Nanobody edits against an Rrf2 family regulator

The target is an Rrf2 family transcriptional regulator from Rhizobium radiobacter.

Target sequence: MYITSKSETAIRLLVFHAGRGRPLEPISTKEAAAALGTSADYLRYVSRILSYRGYLIAIKGRGFYLGRNPAEIPIACVLKITQRRTIEYGLVIQDMPKSIFSQFLEEKMGTGTMYFSYALSDLVSDWIAPLSPDR

Starting nanobody, numbered sequentially along the chain: QVQLVESGGRLVQTGGSLRLSCAASGDTSNIAMMGWFRQAPGKEREFVAAISVLLGIRYYADSVAGRFTISRDNAKNTVALQMNSLKPEDTAIYYCAARDRDSPGNEYRYWGQGTQVTVSS

Computed backbone of the complex, before any changes:
Amino acid sequence: MYITSKSETAIRLLVFHAGRGRPLEPISTKEAAAALGTSADYLRYVSRILSYRGYLIAIKGRGFYLGRNPAEIPIACVLKITQRRTIEYGLVIQDMPKSIFSQFLEEKMGTGTMYFSYALSDLVSDWIAPLSPDR
Amino acid sequence: QVQLVESGGRLVQTGGSLRLSCAASGDTSNIAMMGWFRQAPGKEREFVAAISVLLGIRYYADSVAGRFTISRDNAKNTVALQMNSLKPEDTAIYYCAARDRDSPGNEYRYWGQGTQVTVSS
Repeated sequence: MYITSKSETAIRLLVFHAGRGRPLEPISTKEAAAALGTSADYLRYVSRILSYRGYLIAIKGRGFYLGRNPAEIPIACVLKITQRRTIEYGLVIQDMPKSIFSQFLEEKMGTGTMYFSYALSDLVSDWIAPLSPDR
Repeated sequence: QVQLVESGGRLVQTGGSLRLSCAASGDTSNIAMMGWFRQAPGKEREFVAAISVLLGIRYYADSVAGRFTISRDNAKNTVALQMNSLKPEDTAIYYCAARDRDSPGNEYRYWGQGTQVTVSS
């Protein structure tokens, strides 16, 4: 399975929101763009897609916050929304190297247990550390 | 077992720039986060910046946001900290740190020996 740039960005954005530790404080598109190293315009586009399905909640003038519990967001469900138009995009980038994150997702989706067993919360707990210098 | 080695710390003038580097060696397959902490004399160690190894998500302390940039070499287990617009308050020993996926709680388990950054007025 090929993971699109849109899907990769959407999941990275959701991870950033879930891992922040302040679940109801909105994150501006500017802050998210700095964290992800991507354009604010592209993140606004991705954020709108996620907001339409209730994964993010828009707050006028302030940004977005996470709209569901991370444990209740299967990665496969996010991909179902964001992998549309894969054929056109895949043809354009066929010779580009895959990111290690895309390779990770392809492996997880190929195990047959990915569908409802691997949630956003699992990705956060496995790969995101706290921002304090404790311990 | 992971070893971290920092380099690049030196004396710079206020307003100057400096780039720190950290190389990880050993069994790095389980490293989830790499980052930088700093400790000024008589103060507690504080978070500066970190990057997720898998996802490439960057995190910054408020005191350095917009001035510092963390990056990771995809082909290597190295991270760099580009420090611009340096202030005397940035004077500290800078430590590279890493957290593996299996660490209980929120612990950065591996630490380098530190590299001194001094910003003169």

All structures and outcomes described here are computed predictions, not measurements.

1. L54V + R101I + N106Y. In the starting binder, L54 of CDR2 sits against target I100, F101, F104 and W127, while CDR3 residues R101 and N106 touch target W127 and P130, respectively. In this variant, predicted binding is far weaker than in the starting design. No reliable bound arrangement emerges. Valine may be too short for the hydrophobic patch, but its effect cannot be separated from the other edits.

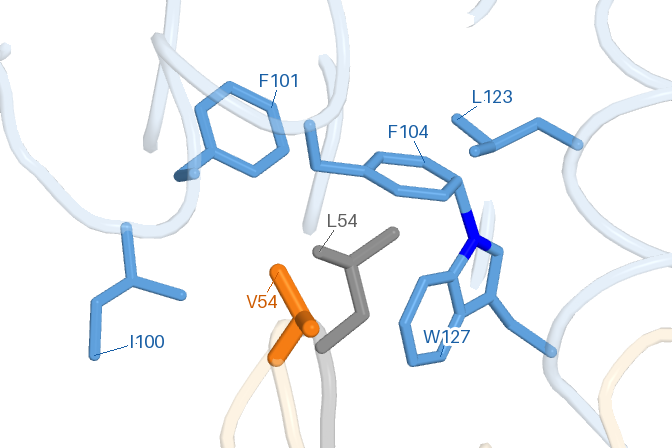
L54V near target I100, F101, F104 and W127, with the old side chain gray, the new one orange and target residues blue. The close-ups each come from a single predicted structure, whose polar contacts are dashed; only those that persist from model to model count as bonds in the text.

2. D102S. Binder D102, in CDR3, has no lasting contact with the target. In the predictions, D102S appears to boost binding, and it is carried forward. Serine makes no lasting contact either, so the contacts do not explain the gain.

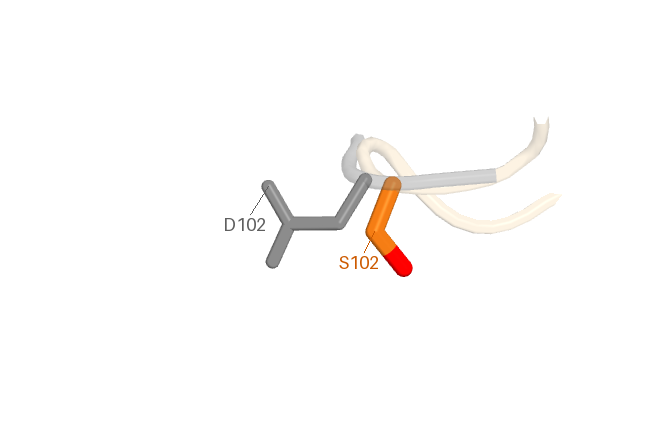
D102S, with no target residue close enough to be drawn.

3. L54F. Binder L54 rests on the largely aromatic patch of target I100, F101, F104 and W127. Predicted affinity after L54F stands far below that of the best design so far. The binder can no longer be placed with confidence. Phenylalanine is also hydrophobic, so the likely problem is fitting a larger, rigid ring into leucine's space.

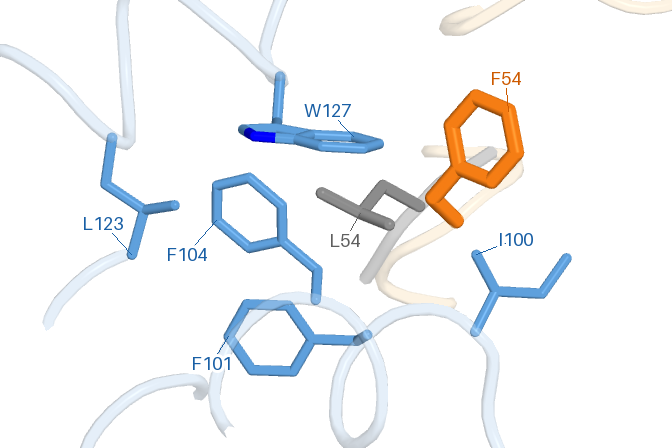
L54F beside target I100, F101, F104, L123 and W127.

4. R58M + Y59F. In CDR2, R58 touches target A35 and shares a backbone-to-backbone hydrogen bond with it, while Y59 lies against target F16 and L131. Here the pair raises predicted binding, and both edits are kept. M58 preserves the A35 interactions, F59 meets target F16 and I128, and binder framework residue D62 gains a salt bridge to target R22. Dropping the tyrosine hydroxyl may suit this nonpolar surface, and removing a positive charge may help near the target's arginines, but neither edit is tested alone.

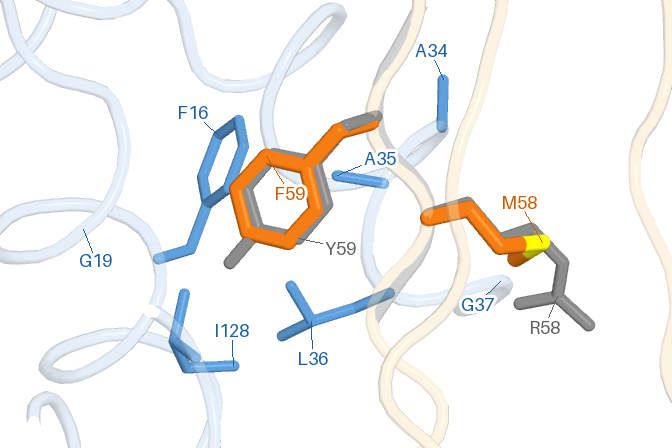
R58M + Y59F with target F16, A35, L36 and I128.

5. M33A + M58L. M33 of CDR1 touches target I128, and M58 of CDR2 lies against target A35, hydrogen-bonded through the backbone. In this variant, the modelled association is much weaker than in the best design so far. A33 touches target A129 instead, while L58 retains the A35 interactions. Binder S52 gains a hydrogen bond to the target W127 backbone, and binder Y108 and W111 reach target P130 and P133. Losing methionine's reach to I128 may outweigh these additions, though the branched leucine could also contribute.

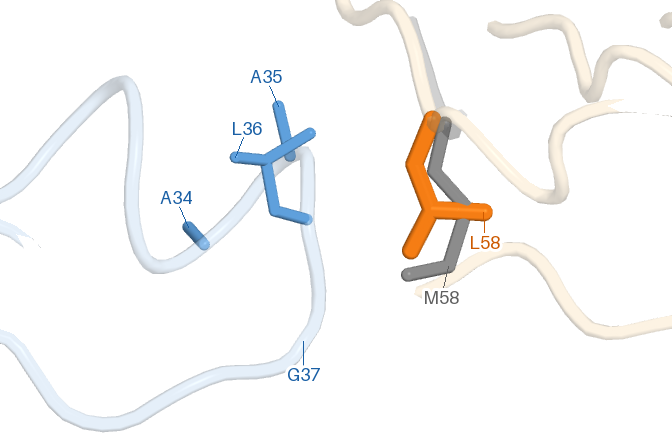
M58L beside target A34, A35, L36 and G37.

6. I57F. Binder I57, in CDR2, nestles among target R12, V15, F16 and L36. In the predictions, I57F appears to compromise binding severely. The variant has no dependable binding geometry, which suggests that this hollow cannot accommodate an aromatic ring.

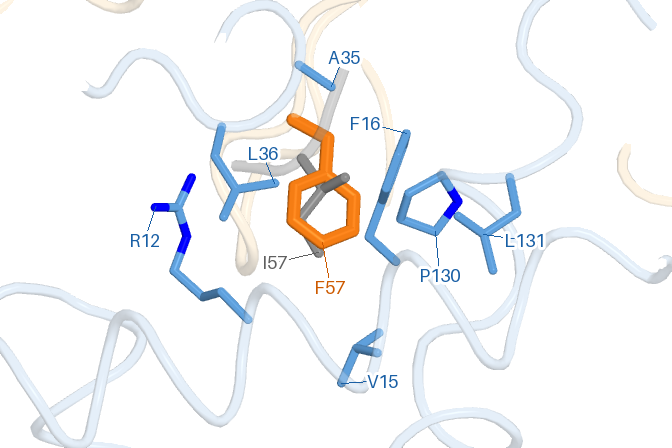
I57F among target R12, V15, F16, A35 and L36.

7. I57Q + F59L + N106D. Binder I57 contacts target R12, V15, F16 and L36; F59 contacts target F16 and I128; and N106 touches target P130. Computed affinity after these edits falls far below that of the best design so far. The complex is too uncertain to assign contacts. A polar glutamine and a smaller leucine plausibly weaken the hydrophobic cover over target F16, although no single edit can be blamed.

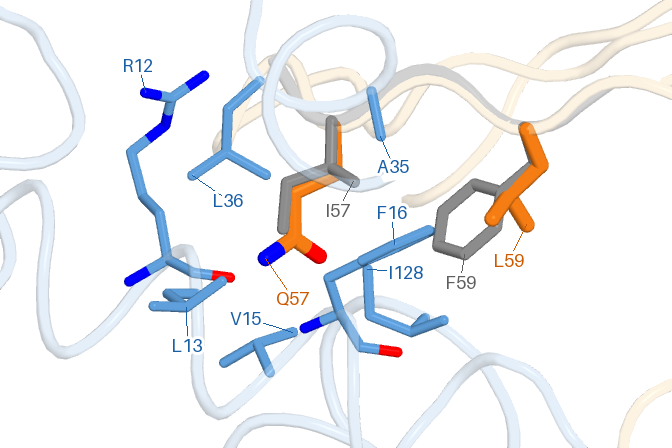
I57Q + F59L laid onto the earlier design's pose, near target R12, V15, F16, L36 and I128.

8. I31T + D100E + N106G. I31 of CDR1 only grazes target W127; in CDR3, D100 has no persistent target contact and N106 rests on target P130. Here the combination raises predicted binding, and all three edits are carried forward. T31 still grazes W127, E100 finds no steady partner, G106 only brushes P130, and binder R99 loses its contact with target A129. These contacts do not account for the improvement, and the responsible edit is unknown.

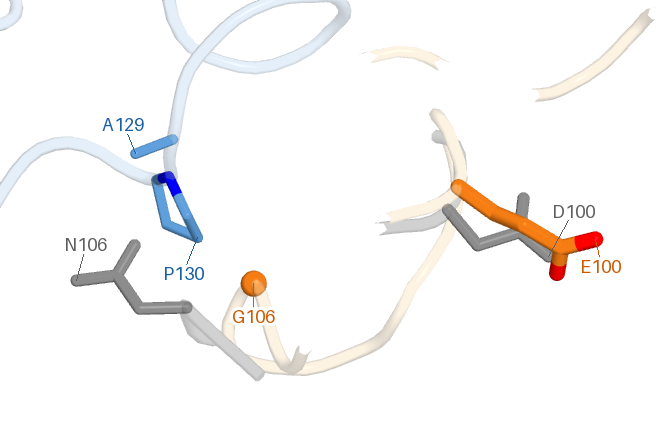
N106G + D100E with target A129 and P130.

9. R101F. In the best design so far, R101 of CDR3 forms a salt bridge with target D126 and lies against target W127. In the R101F variant, the predicted hold on the target is far weaker. No trustworthy placement is found. Phenylalanine could in principle pack against tryptophan, but it cannot pair with aspartate, so the lost charge is a likely cause.

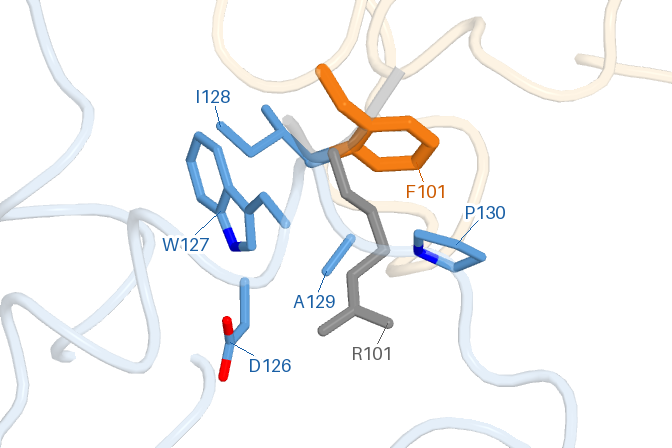
R101F near target D126, W127, I128, A129 and P130.

10. I57V. Binder I57 fills the space bounded by target R12, V15, F16 and L36. As modelled, I57V appears to compromise binding. Valine keeps R12, F16 and L36 but no longer reaches V15. Binder G56 gains a backbone hydrogen bond to target R12, and binder M58 and F59 pick up target L36 and G19, respectively. Being one carbon smaller, valine probably leaves the hollow underfilled.

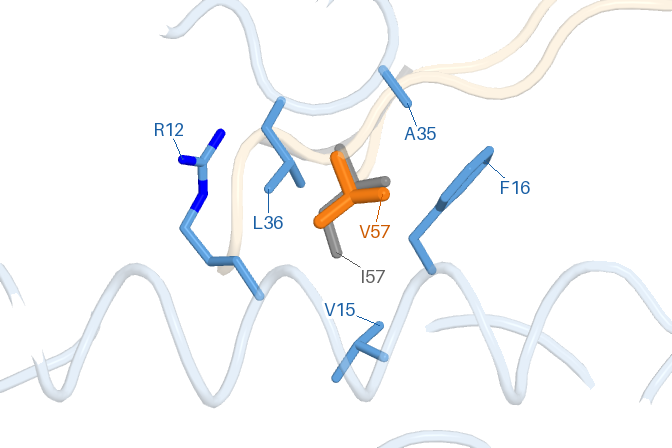
I57V among target R12, V15, F16, A35 and L36.

11. F59A. The ring of binder F59 now lies against target F16, R20 and I128. Expected affinity after F59A stands far below that of the best design so far. The prediction does not settle on a bound position. Alanine's methyl group presumably cannot span the gap between these target residues as the ring does.

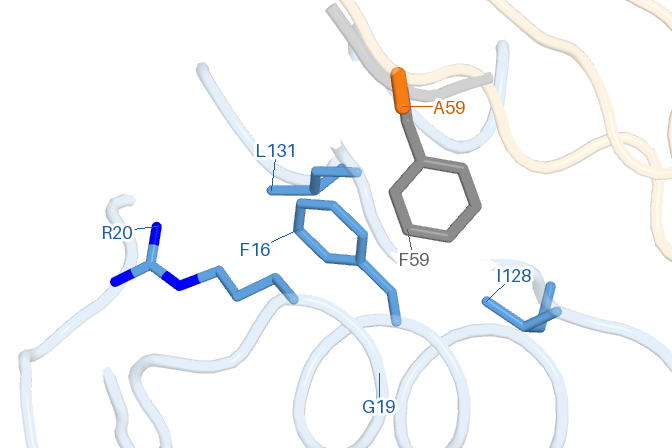
F59A near target F16, G19, R20, I128 and L131.

12. F59L. The edit replaces the same CDR2 ring, which touches target F16, R20 and I128. Here F59L sharply lowers predicted binding. Leucine contacts target F16 and L131 but misses R20 and I128. Binder L55 picks up target I128 and the binder G56 backbone bonds to target R12, while binder R101 loses its salt bridge to target D126. Hydrophobicity alone seems insufficient at position 59, where a broad, flat ring may help seat the wider interface.

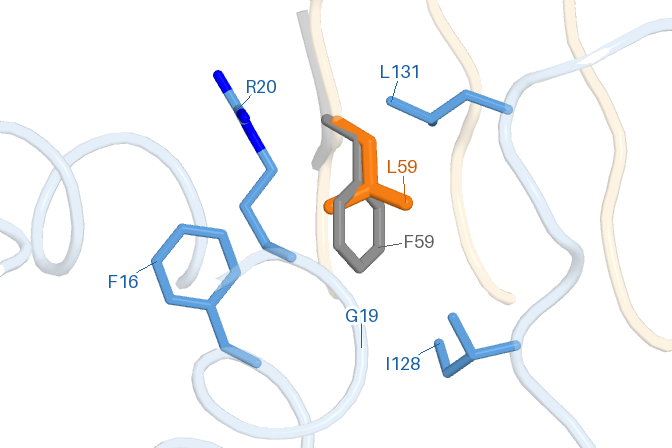
F59L near target F16, G19, R20, I128 and L131.

13. L54K + M58R + F59Y. The last two edits restore starting residues. Binder L54 touches target I100, F101, F104 and W127; M58 pairs with target A35; and F59 meets target F16, R20 and I128. In this variant, computed binding is much weaker than in the best design so far. K54 keeps only I100 and W127, R58 retains A35, and Y59 loses R20. Binder R99 loses its hydrogen bond to the target S125 backbone, although binder L55, G56 and N74 gain contacts with target W127, R12 and I100, respectively. A charge in the hydrophobic patch is probably costly, and undoing variant 4 may add to the loss.

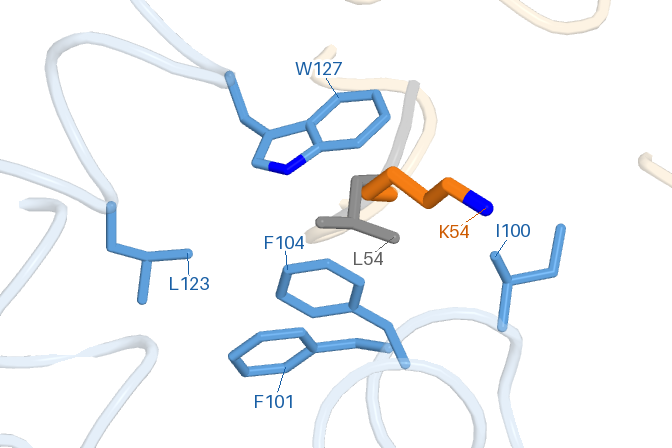
L54K beside target I100, F101, F104, L123 and W127.

14. L55S. L55 of CDR2 leans on target V15 and F101, and its backbone hydrogen-bonds to target R12. In the predictions, L55S appears to impair binding greatly. How the variant would sit on the target is unresolved. Serine has the same backbone groups, so the loss of leucine's nonpolar bulk is the likelier explanation.

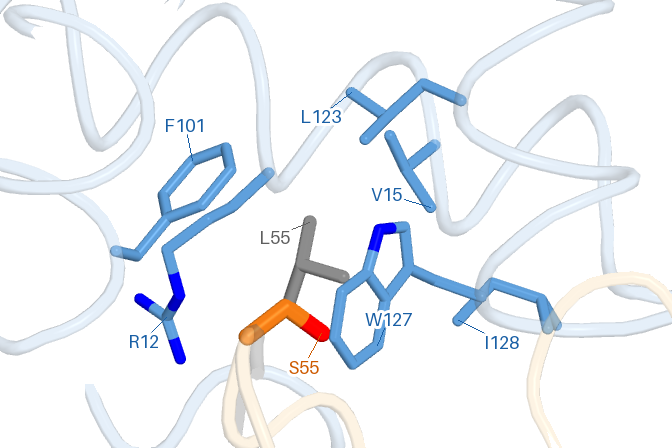
L55S laid onto the earlier design's pose, near target R12, V15, F101 and W127.

15. A32N + G106S. A32 of CDR1 sits against target W127, and G106 of CDR3 lightly brushes target P130. Predicted affinity after this pair stands far below that of the best design so far. N32 still touches W127, S106 skims target A129, and the binder G56 backbone bonds to target R12. However, binder R99 and R101 lose their polar links to target S125 and D126. Either larger side chain might nudge CDR3 out of position.

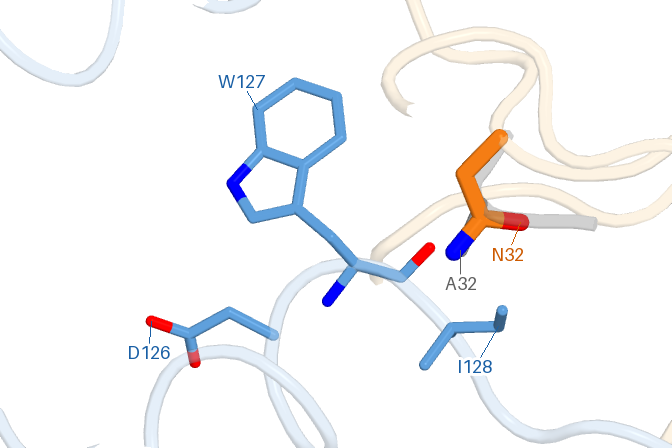
A32N beside target D126, W127 and I128.

The best design overall is variant 8, which carries I31T + R58M + Y59F + D100E + D102S + N106G. It is predicted to bind far better than the starting nanobody, and its interface is modelled with confidence.

Final sequence: QVQLVESGGRLVQTGGSLRLSCAASGDTSNTAMMGWFRQAPGKEREFVAAISVLLGIMFYADSVAGRFTISRDNAKNTVALQMNSLKPEDTAIYYCAARERSSPGGEYRYWGQGTQVTVSS

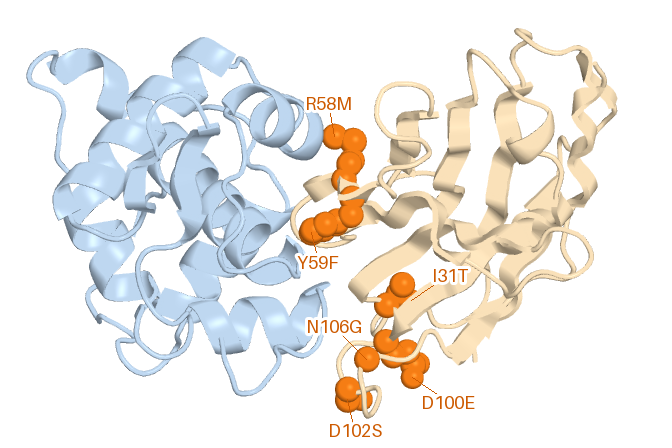
The whole final complex, with the target pale blue, the binder pale orange and side chains that differ from the start shown as orange spheres.

Against this target, the predictions favor a closely fitted, hydrophobic CDR2. Leucine suits binder position 54, against target I100, F101, F104 and W127, and position 55, against target V15 and F101. Isoleucine at 57 fits among target R12, V15, F16 and L36, and phenylalanine at 59 spans target F16, R20 and I128. Position 58 keeps its backbone bond to target A35 with methionine, arginine or leucine; methionine is favored together with F59.

Around this core, the favored design places a small A32 against target W127 and a long, nonpolar M33 against target I128. Charged binder residues supply polar links: D62 to target R22, R99 to the target S125 backbone, and R101 to target D126. Serine is preferred to aspartate at binder position 102, while T31, E100 and G106 are supported only as a group.

The predictions argue against rings at binder positions 54 and 57, smaller side chains at 55, 57 and 59, polar replacements in the hydrophobic core, and exchanging R101 for phenylalanine. Extra contacts elsewhere do not rescue variants that give up core packing or the polar links from CDR3.